# Tuning a minibinder against an ImmA/IrrE family metallo-endopeptidase

The surface we followed was a patch of short strands, bordered by loops and a small helical turn. It belongs to an ImmA/IrrE family metallo-endopeptidase from Actinomyces, and the sequence here may be one domain of that protein.

Target: MPRPTLDALLSHCEAQGVAVTWAPLPAGWEGAWHRRRRTIYLDPCLADWQAVPVLLHEMTHAHLDHDGHQGPAVERRIDEAVARTLLDHHQVARAEAAVGHHLGALAAELDVPVWVIEAWHRTLRAGRHMEGLRQVPPPA

Starting binder, 78 residues: SWIDRALAILRRASRSSSVEEIRIAVEIVEIMIQRNGGERRRASRASREELERLLRELRRRLRDNDDDDDDEAAEAAA

This is the structural model for those sequences.
Amino acid sequence: MPRPTLDALLSHCEAQGVAVTWAPLPAGWEGAWHRRRRTIYLDPCLADWQAVPVLLHEMTHAHLDHDGHQGPAVERRIDEAVARTLLDHHQVARAEAAVGHHLGALAAELDVPVWVIEAWHRTLRAGRHMEGLRQVPPPA
Amino acid sequence: SWIDRALAILRRASRSSSVEEIRIAVEIVEIMIQRNGGERRRASRASREELERLLRELRRRLRDNDDDDDDEAAEAAA
Repeated sequence: MPRPTLDALLSHCEAQGVAVTWAPLPAGWEGAWHRRRRTIYLDPCLADWQAVPVLLHEMTHAHLDHDGHQGPAVERRIDEAVARTLLDHHQVARAEAAVGHHLGALAAELDVPVWVIEAWHRTLRAGRHMEGLRQVPPPA
Repeated sequence: SWIDRALAILRRASRSSSVEEIRIAVEIVEIMIQRNGGERRRASRASREELERLLRELRRRLRDNDDDDDDEAAEAAA
């Protein structure tokens, strides 16, 4: 299964000149990106399986060179990209068949936070509604 | 409320002897300010002014420490 590991993501950050530091964050925050310092902060209480989606989210801010708050639409699109990295249609279909559609049960079955499942569902809707509208080929 | 949390972070950092702890705290509060910019104007003036004073003080301490490290290296060469 090609899901990226925490170690692989940390190595990628290092190669891009992005520091990753574990530090206590305000209540409700799991990660943060500081553009001037080129540093991602992660909540030290996250288990590795929780940290991977959070780090991918913050790495997206770093890749796009975001500075400060980006607003809900941008945040949702980042979460959707994270979900597409971590999940595929077959994994999700098998999990739904096994445990039903309750978000907590799916999150446990798929070993991702609930917000990843929510973002996945939004991606399916966006793909269905945007089918044939826009294609962005990856760079060669 | 976010200002109260930011003040708590900076007050704890101001009591620390660790330059790294102070640096992290300042950086986290800078992110908090950027994320909550619109709500900043609803907070009490006194709380906002205190936040700004603590940030100035801690930033100055970080600058002073960086300059002292450079001076110590030059002094060791003498």

All the structures and binding outcomes came from computation, and none was measured. The starting binder had no reliable modelled position on the target. Each mutant carried one swap and was compared with the working design, the best binder up to that point.

## 1. E30→S

We began in the binder's second helix, trading glutamate for a small, neutral serine. Without a settled pose, E30 had no partners we could name. The swap was predicted to diminish binding. The mutant also lacked a dependable placement, so contacts offered no explanation.

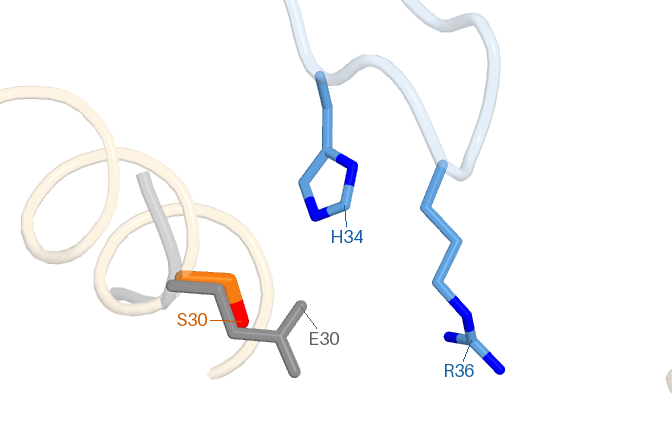
E30→S with target H34 and R36, showing the old side chain in gray, the new one in orange and target residues in blue. In every panel, a dashed line is a polar contact in that particular model; the description keeps to bonds found in a majority of the models.

## 2. I28→M

On the same helix, branched I28, also without assignable contacts, became a flexible methionine. Predicted affinity fell. The pose remained uncertain, leaving the cause open, and we still had the starting sequence.

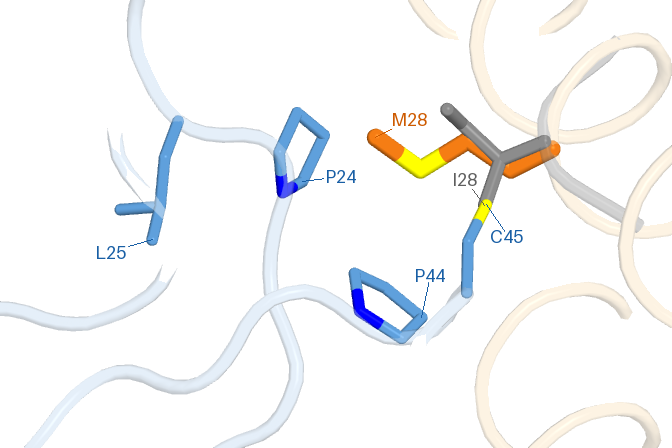
I28→M with target P24, L25, P44 and C45, the old binder overlaid on the new pose.

## 3. E27→G

Next, E27 lost its side chain altogether. It too had no established partners. Predicted affinity rose sharply, and this mutant became the working design.

Now we had an interface to read, with G27 just grazing target H34, R37 and Y41. The likely explanation was space: removing the glutamate let the helix lie close against those three residues.

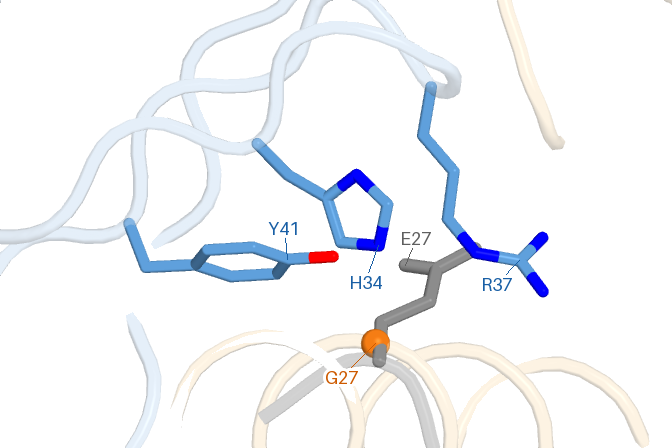
E27→G beside target H34, R37 and Y41.

## 4. V26→F

One position back, V26 made only slight contact with target R37. A phenylalanine there was predicted to diminish binding.

The ring touched R37 no more than valine had, while binder R23 now lay near that same arginine. The added bulk may have brought two positive charges together for no return in packing.

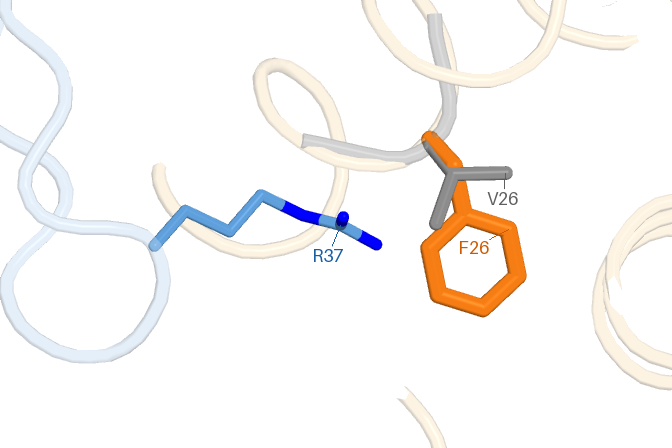
V26→F next to target R37.

## 5. G27→Y

What about an aromatic ring at position 27, where glycine skimmed target H34, R37 and Y41? With tyrosine, predicted affinity fell steeply. The binder no longer had a well-defined pose, as we would expect if the ring demanded room that this spot did not have.

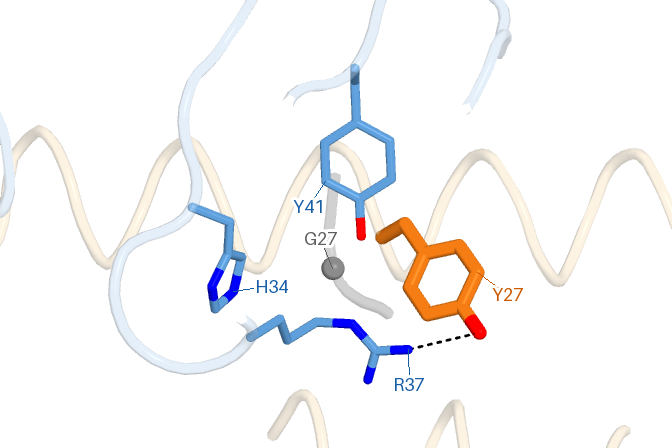
G27→Y with target H34, R37 and Y41.

## 6. R5→E

Over in the first helix, we reversed the charge of R5, which had no lasting contact with the target. This was predicted to boost binding, and E5 joined G27 in the working design.

The glutamate rested against target P26 and hydrogen-bonded to the backbone of A27. A carboxylate is a good acceptor for a backbone amide, so it plausibly tethered the first helix to this loop. Other contacts shifted too. Binder R23 gained a backbone hydrogen bond to target R37, binder E30 lost its salt bridge to R37, and binder R59 was no longer close to the like-charged target R36. Any of these could have affected the balance.

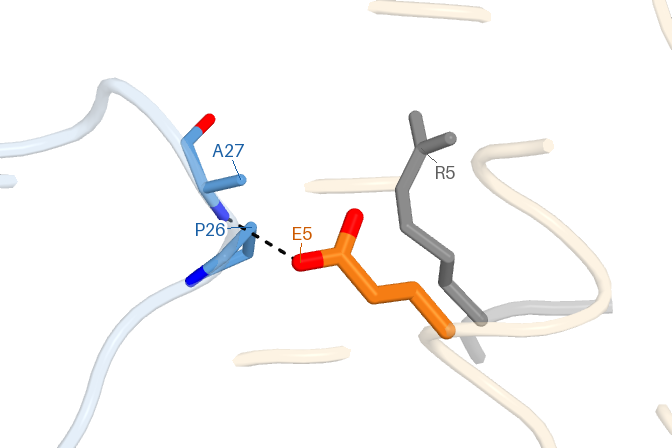
R5→E at target P26 and A27.

## 7. Q34→L

Binder Q34 hydrogen-bonded to target D67 and lay against G68. Changing it to leucine left predicted affinity about level, so glutamine stayed.

Leucine kept the contact with G68 but could not make the hydrogen bond. Perhaps that bond was worth little, as often happens when water can take its place.

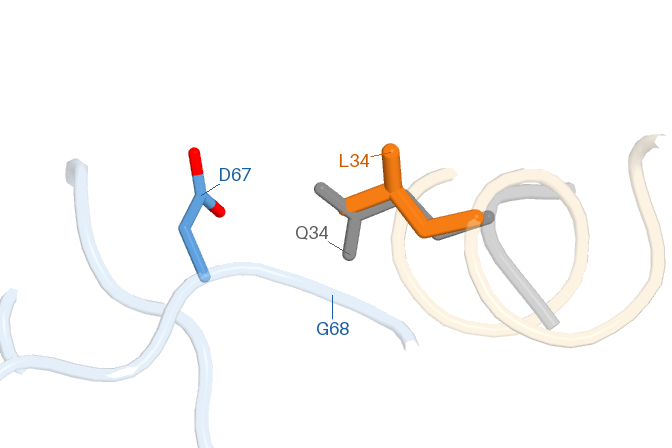
Q34→L alongside target D67 and G68.

## 8. I24→L

Here was a change of shape alone. I24 packed against target T21 and Y41, and leucine has the same atoms with a different branch point. The swap was predicted to diminish binding.

Leucine still met Y41, but exchanged T21 for A23. We could infer that isoleucine fitted these strands better, and that being hydrophobic was not enough.

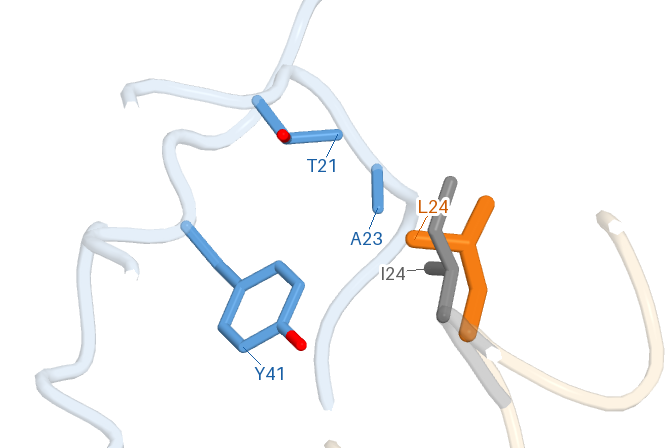
I24→L among target T21, A23 and Y41.

## 9. R35→I

Near the end of the second helix, R35 lay against target W29. When it became isoleucine, predicted affinity dropped a long way.

The mutant could not be placed on the target with any certainty. Arginine can lay its long chain and flat, charged tip along a tryptophan ring, and a short, branched side chain probably could not reproduce that fit.

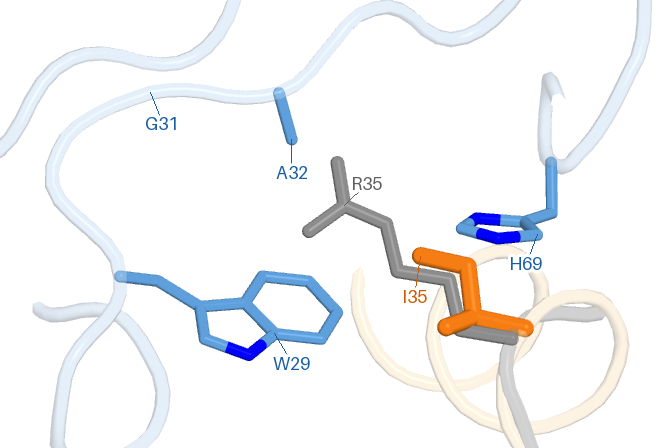
R35→I with target W29, G31, A32 and H69, the mutant overlaid on the earlier design's pose.

## 10. I31→M

I31 nestled among target W29, A32, H34 and Y41. Methionine in its place was predicted to diminish binding.

It reached the same four residues, but there were changes farther along the helix. Binder R23 lost its backbone hydrogen bond to target R37 and sat near that residue's positive charge, while binder E30 regained a salt bridge to R37. The longer, floppier side chain may have altered how the helix was seated.

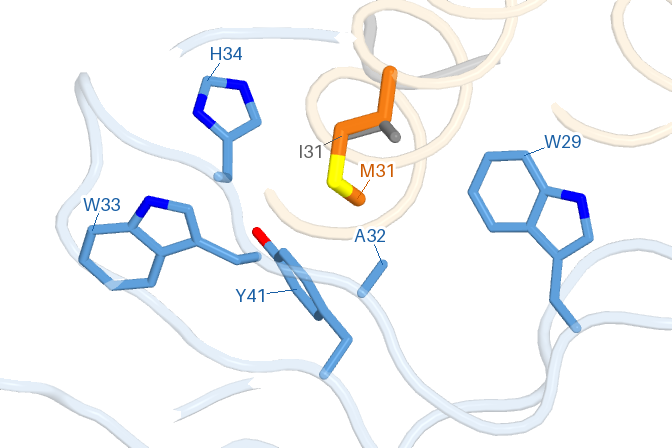
I31→M surrounded by target W29, A32, W33, H34 and Y41.

## 11. E30→N

We returned to E30, which by now had a hydrogen bond to target H34 and a salt bridge to R36. With the shorter, neutral asparagine, predicted affinity fell heavily.

N30 only brushed H34, and both interactions were gone. Polarity alone seemed insufficient without glutamate's reach and negative charge.

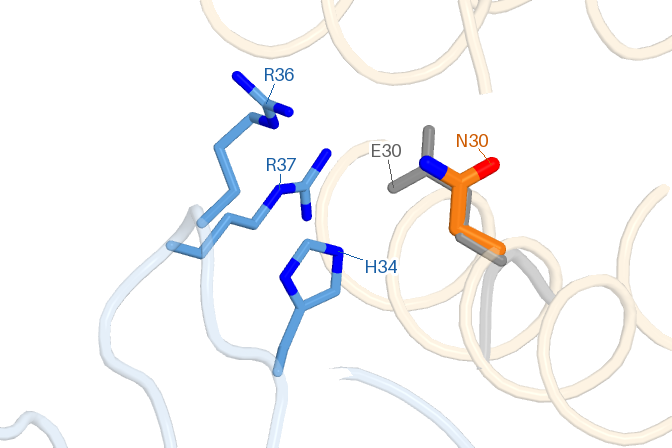
E30→N facing target H34, R36 and R37.

## 12. G27→Q

Glutamine was next at position 27, replacing the glycine that lightly touched target H34, R37 and Y41. It was predicted to diminish binding severely.

Yet Q27 packed against all three and hydrogen-bonded to Y41. Meanwhile, binder R23 lost its backbone hydrogen bond to R37. As with glutamate and tyrosine, the side chain probably obstructed the helix's close approach. More contacts at one residue did not make a better interface overall.

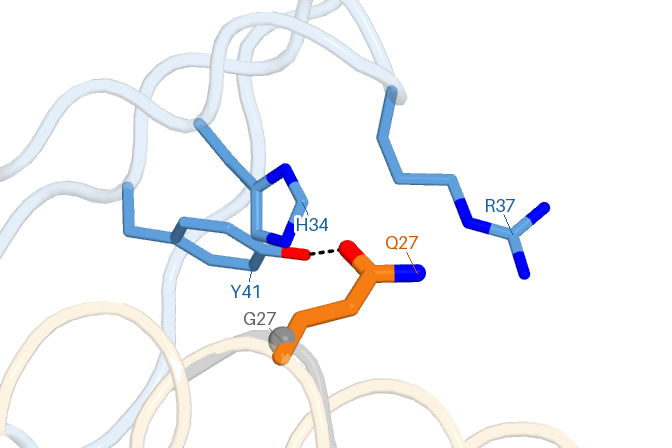
G27→Q against target H34, R37 and Y41.

## 13. E30→K

This mutant reversed the charge of E30, the partner of target H34 and R36. The result was a large fall in predicted affinity.

Lysine scarcely touched H34 and could not form a salt bridge with an arginine. It had length to spare, so the likeliest thing missing from serine, asparagine and lysine alike was the negative charge.

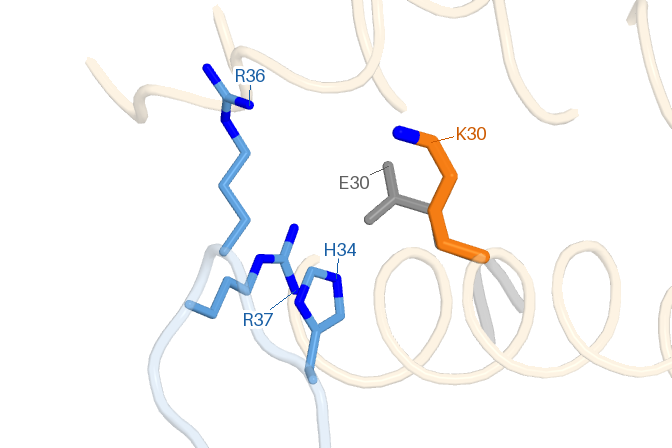
E30→K near target H34, R36 and R37.

## 14. D67→E

The binder's own D67 sat in an acidic loop near its C terminus, with no persistent target contact. Lengthening it to glutamate made no appreciable difference to predicted binding. E67 found no steady partner either, and we left the aspartate in place.

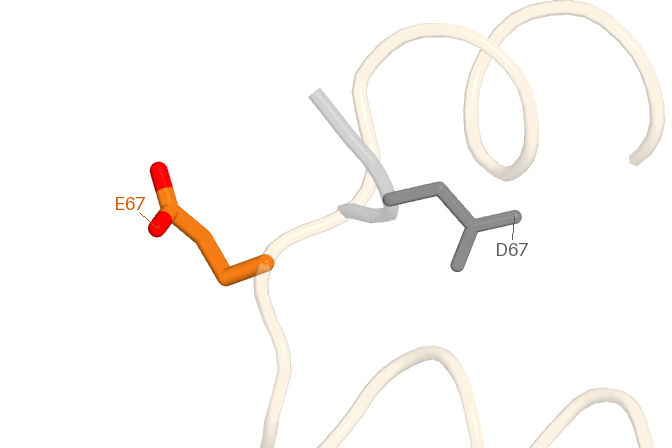
Binder D67→E, with the old binder overlaid on the new pose and no target residue near enough to draw.

## 15. N36→Y

Back on the second helix, N36 had no regular partner on the target. We made it a tyrosine, and predicted affinity rose. The working design now carried E5, G27 and Y36.

Tyrosine both packed against target W29 and hydrogen-bonded to it. A broad ring with a hydroxyl suits a tryptophan, which is largely nonpolar but has a polar NH. It likely engaged surface that asparagine had left unused.

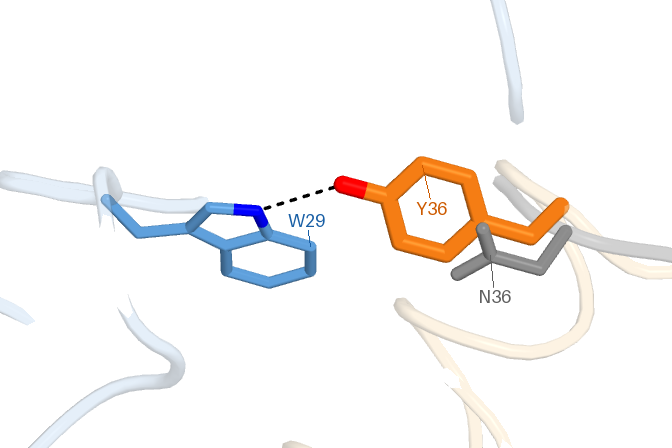
N36→Y beside target W29.

## 16. E5→V

E5 lay against target P26 and bonded to the backbone of A27. Substituting a small, nonpolar valine was predicted to diminish binding.

Valine made only glancing contact with P26, and the hydrogen bond vanished. Binder R23 again lost its backbone bond to target R37 and approached its charge, while binder E30 picked up a salt bridge there. Since neither arginine nor valine had held the loop, glutamate's advantage probably lay in offering an acceptor at the right distance.

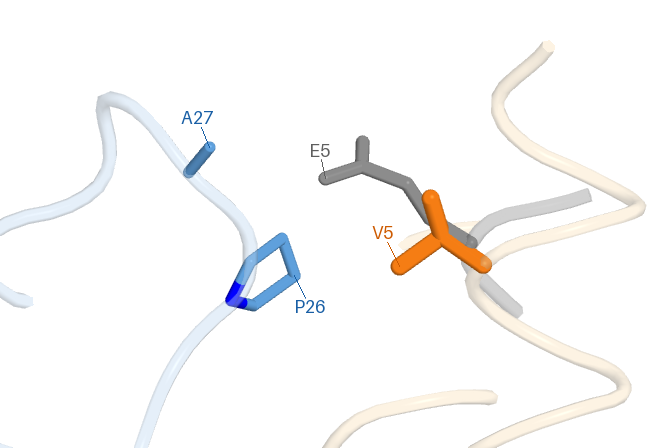
E5→V at target P26 and A27.

## 17. R35→N

We revisited R35, which leaned on target W29, this time with asparagine. Predicted affinity fell.

N35 still packed against W29, so the list of partners did not explain the loss. Taken with the isoleucine mutant, it suggested that arginine's length or charge mattered beyond simply touching the ring.

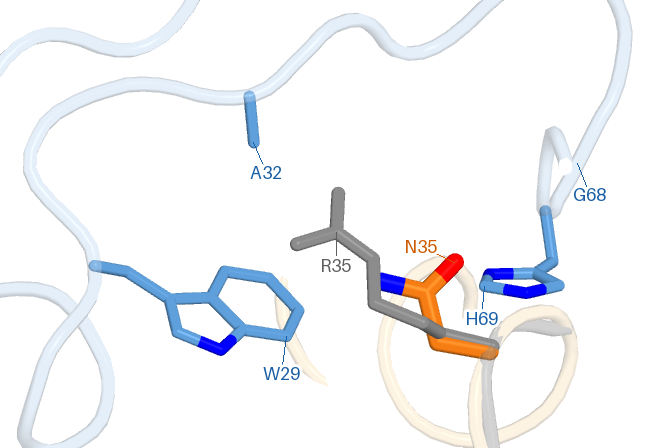
R35→N with target W29, A32, G68 and H69.

## 18. D68→E

Binder D68, in the acidic loop, had no consistent contact with the target. With glutamate there, predicted affinity was essentially unchanged. The new side chain also stayed unengaged, which fitted a loop lying outside the interface, and the swap was not kept.

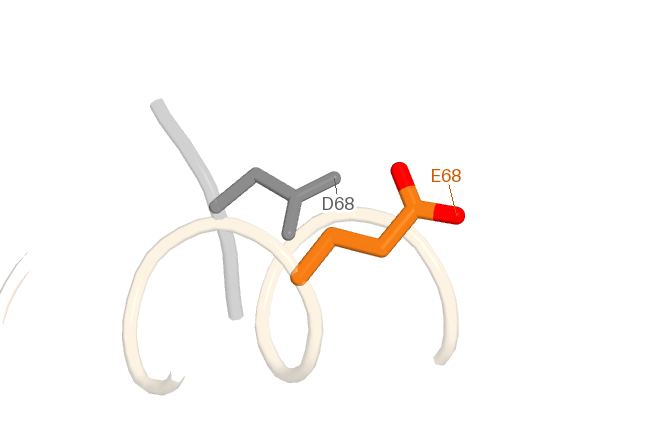
Binder D68→E, with no target residue close enough to be shown.

## The final design and what this target wants

The best design was mutant 15, carrying R5→E/E27→G/N36→Y. Its predicted binding was far stronger than the starting binder's, and its interface was modelled with confidence.

Final binder: SWIDEALAILRRASRSSSVEEIRIAVGIVEIMIQRYGGERRRASRASREELERLLRELRRRLRDNDDDDDDEAAEAAA

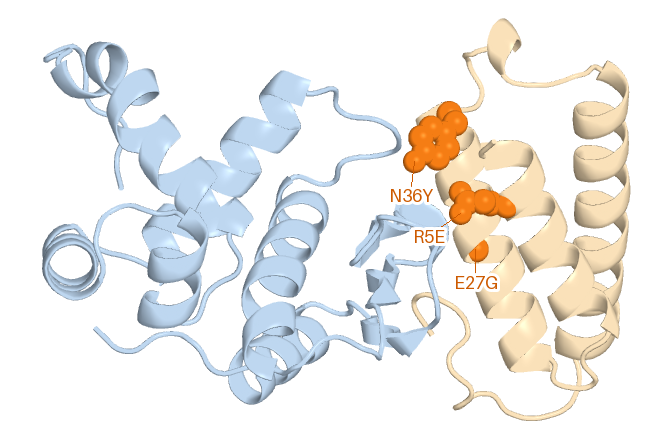
The final complex, with the target in pale blue, the binder in pale orange and the side chains that differ from the start as orange spheres.

So what did the predictions favor? Above all, they favored a helix lying close to the target's strands, with glycine at binder position 27 opposite target H34, R37 and Y41. Around it they preferred branched hydrophobic residues: I24 on target T21 and Y41, and I31 among target W29, A32, H34 and Y41. Binder I28 covered target L25, P26 and Y41, although its only substitution came before there was a clear pose.

Target W29 was a hub, favoring a long, positive arginine at binder position 35 and an aromatic tyrosine at 36. Binder M32 also packed there and on target P26, but was never varied.

The polar positions favored two glutamates, binder E30 for target H34 and R36, and binder E5 for the loop at target P26 and A27. Binder R23 added a backbone hydrogen bond to target R37, a bond missing from several mutants with lower predicted affinity. Binder position 34 tolerated glutamine or leucine, and positions 67 and 68 took either acidic residue.

The predictions argued against bulk at binder positions 26 and 27, reshaping the isoleucines, shortening R35, and giving up either of those two glutamates. They also suggested keeping the binder's positive charges clear of target R36 and R37.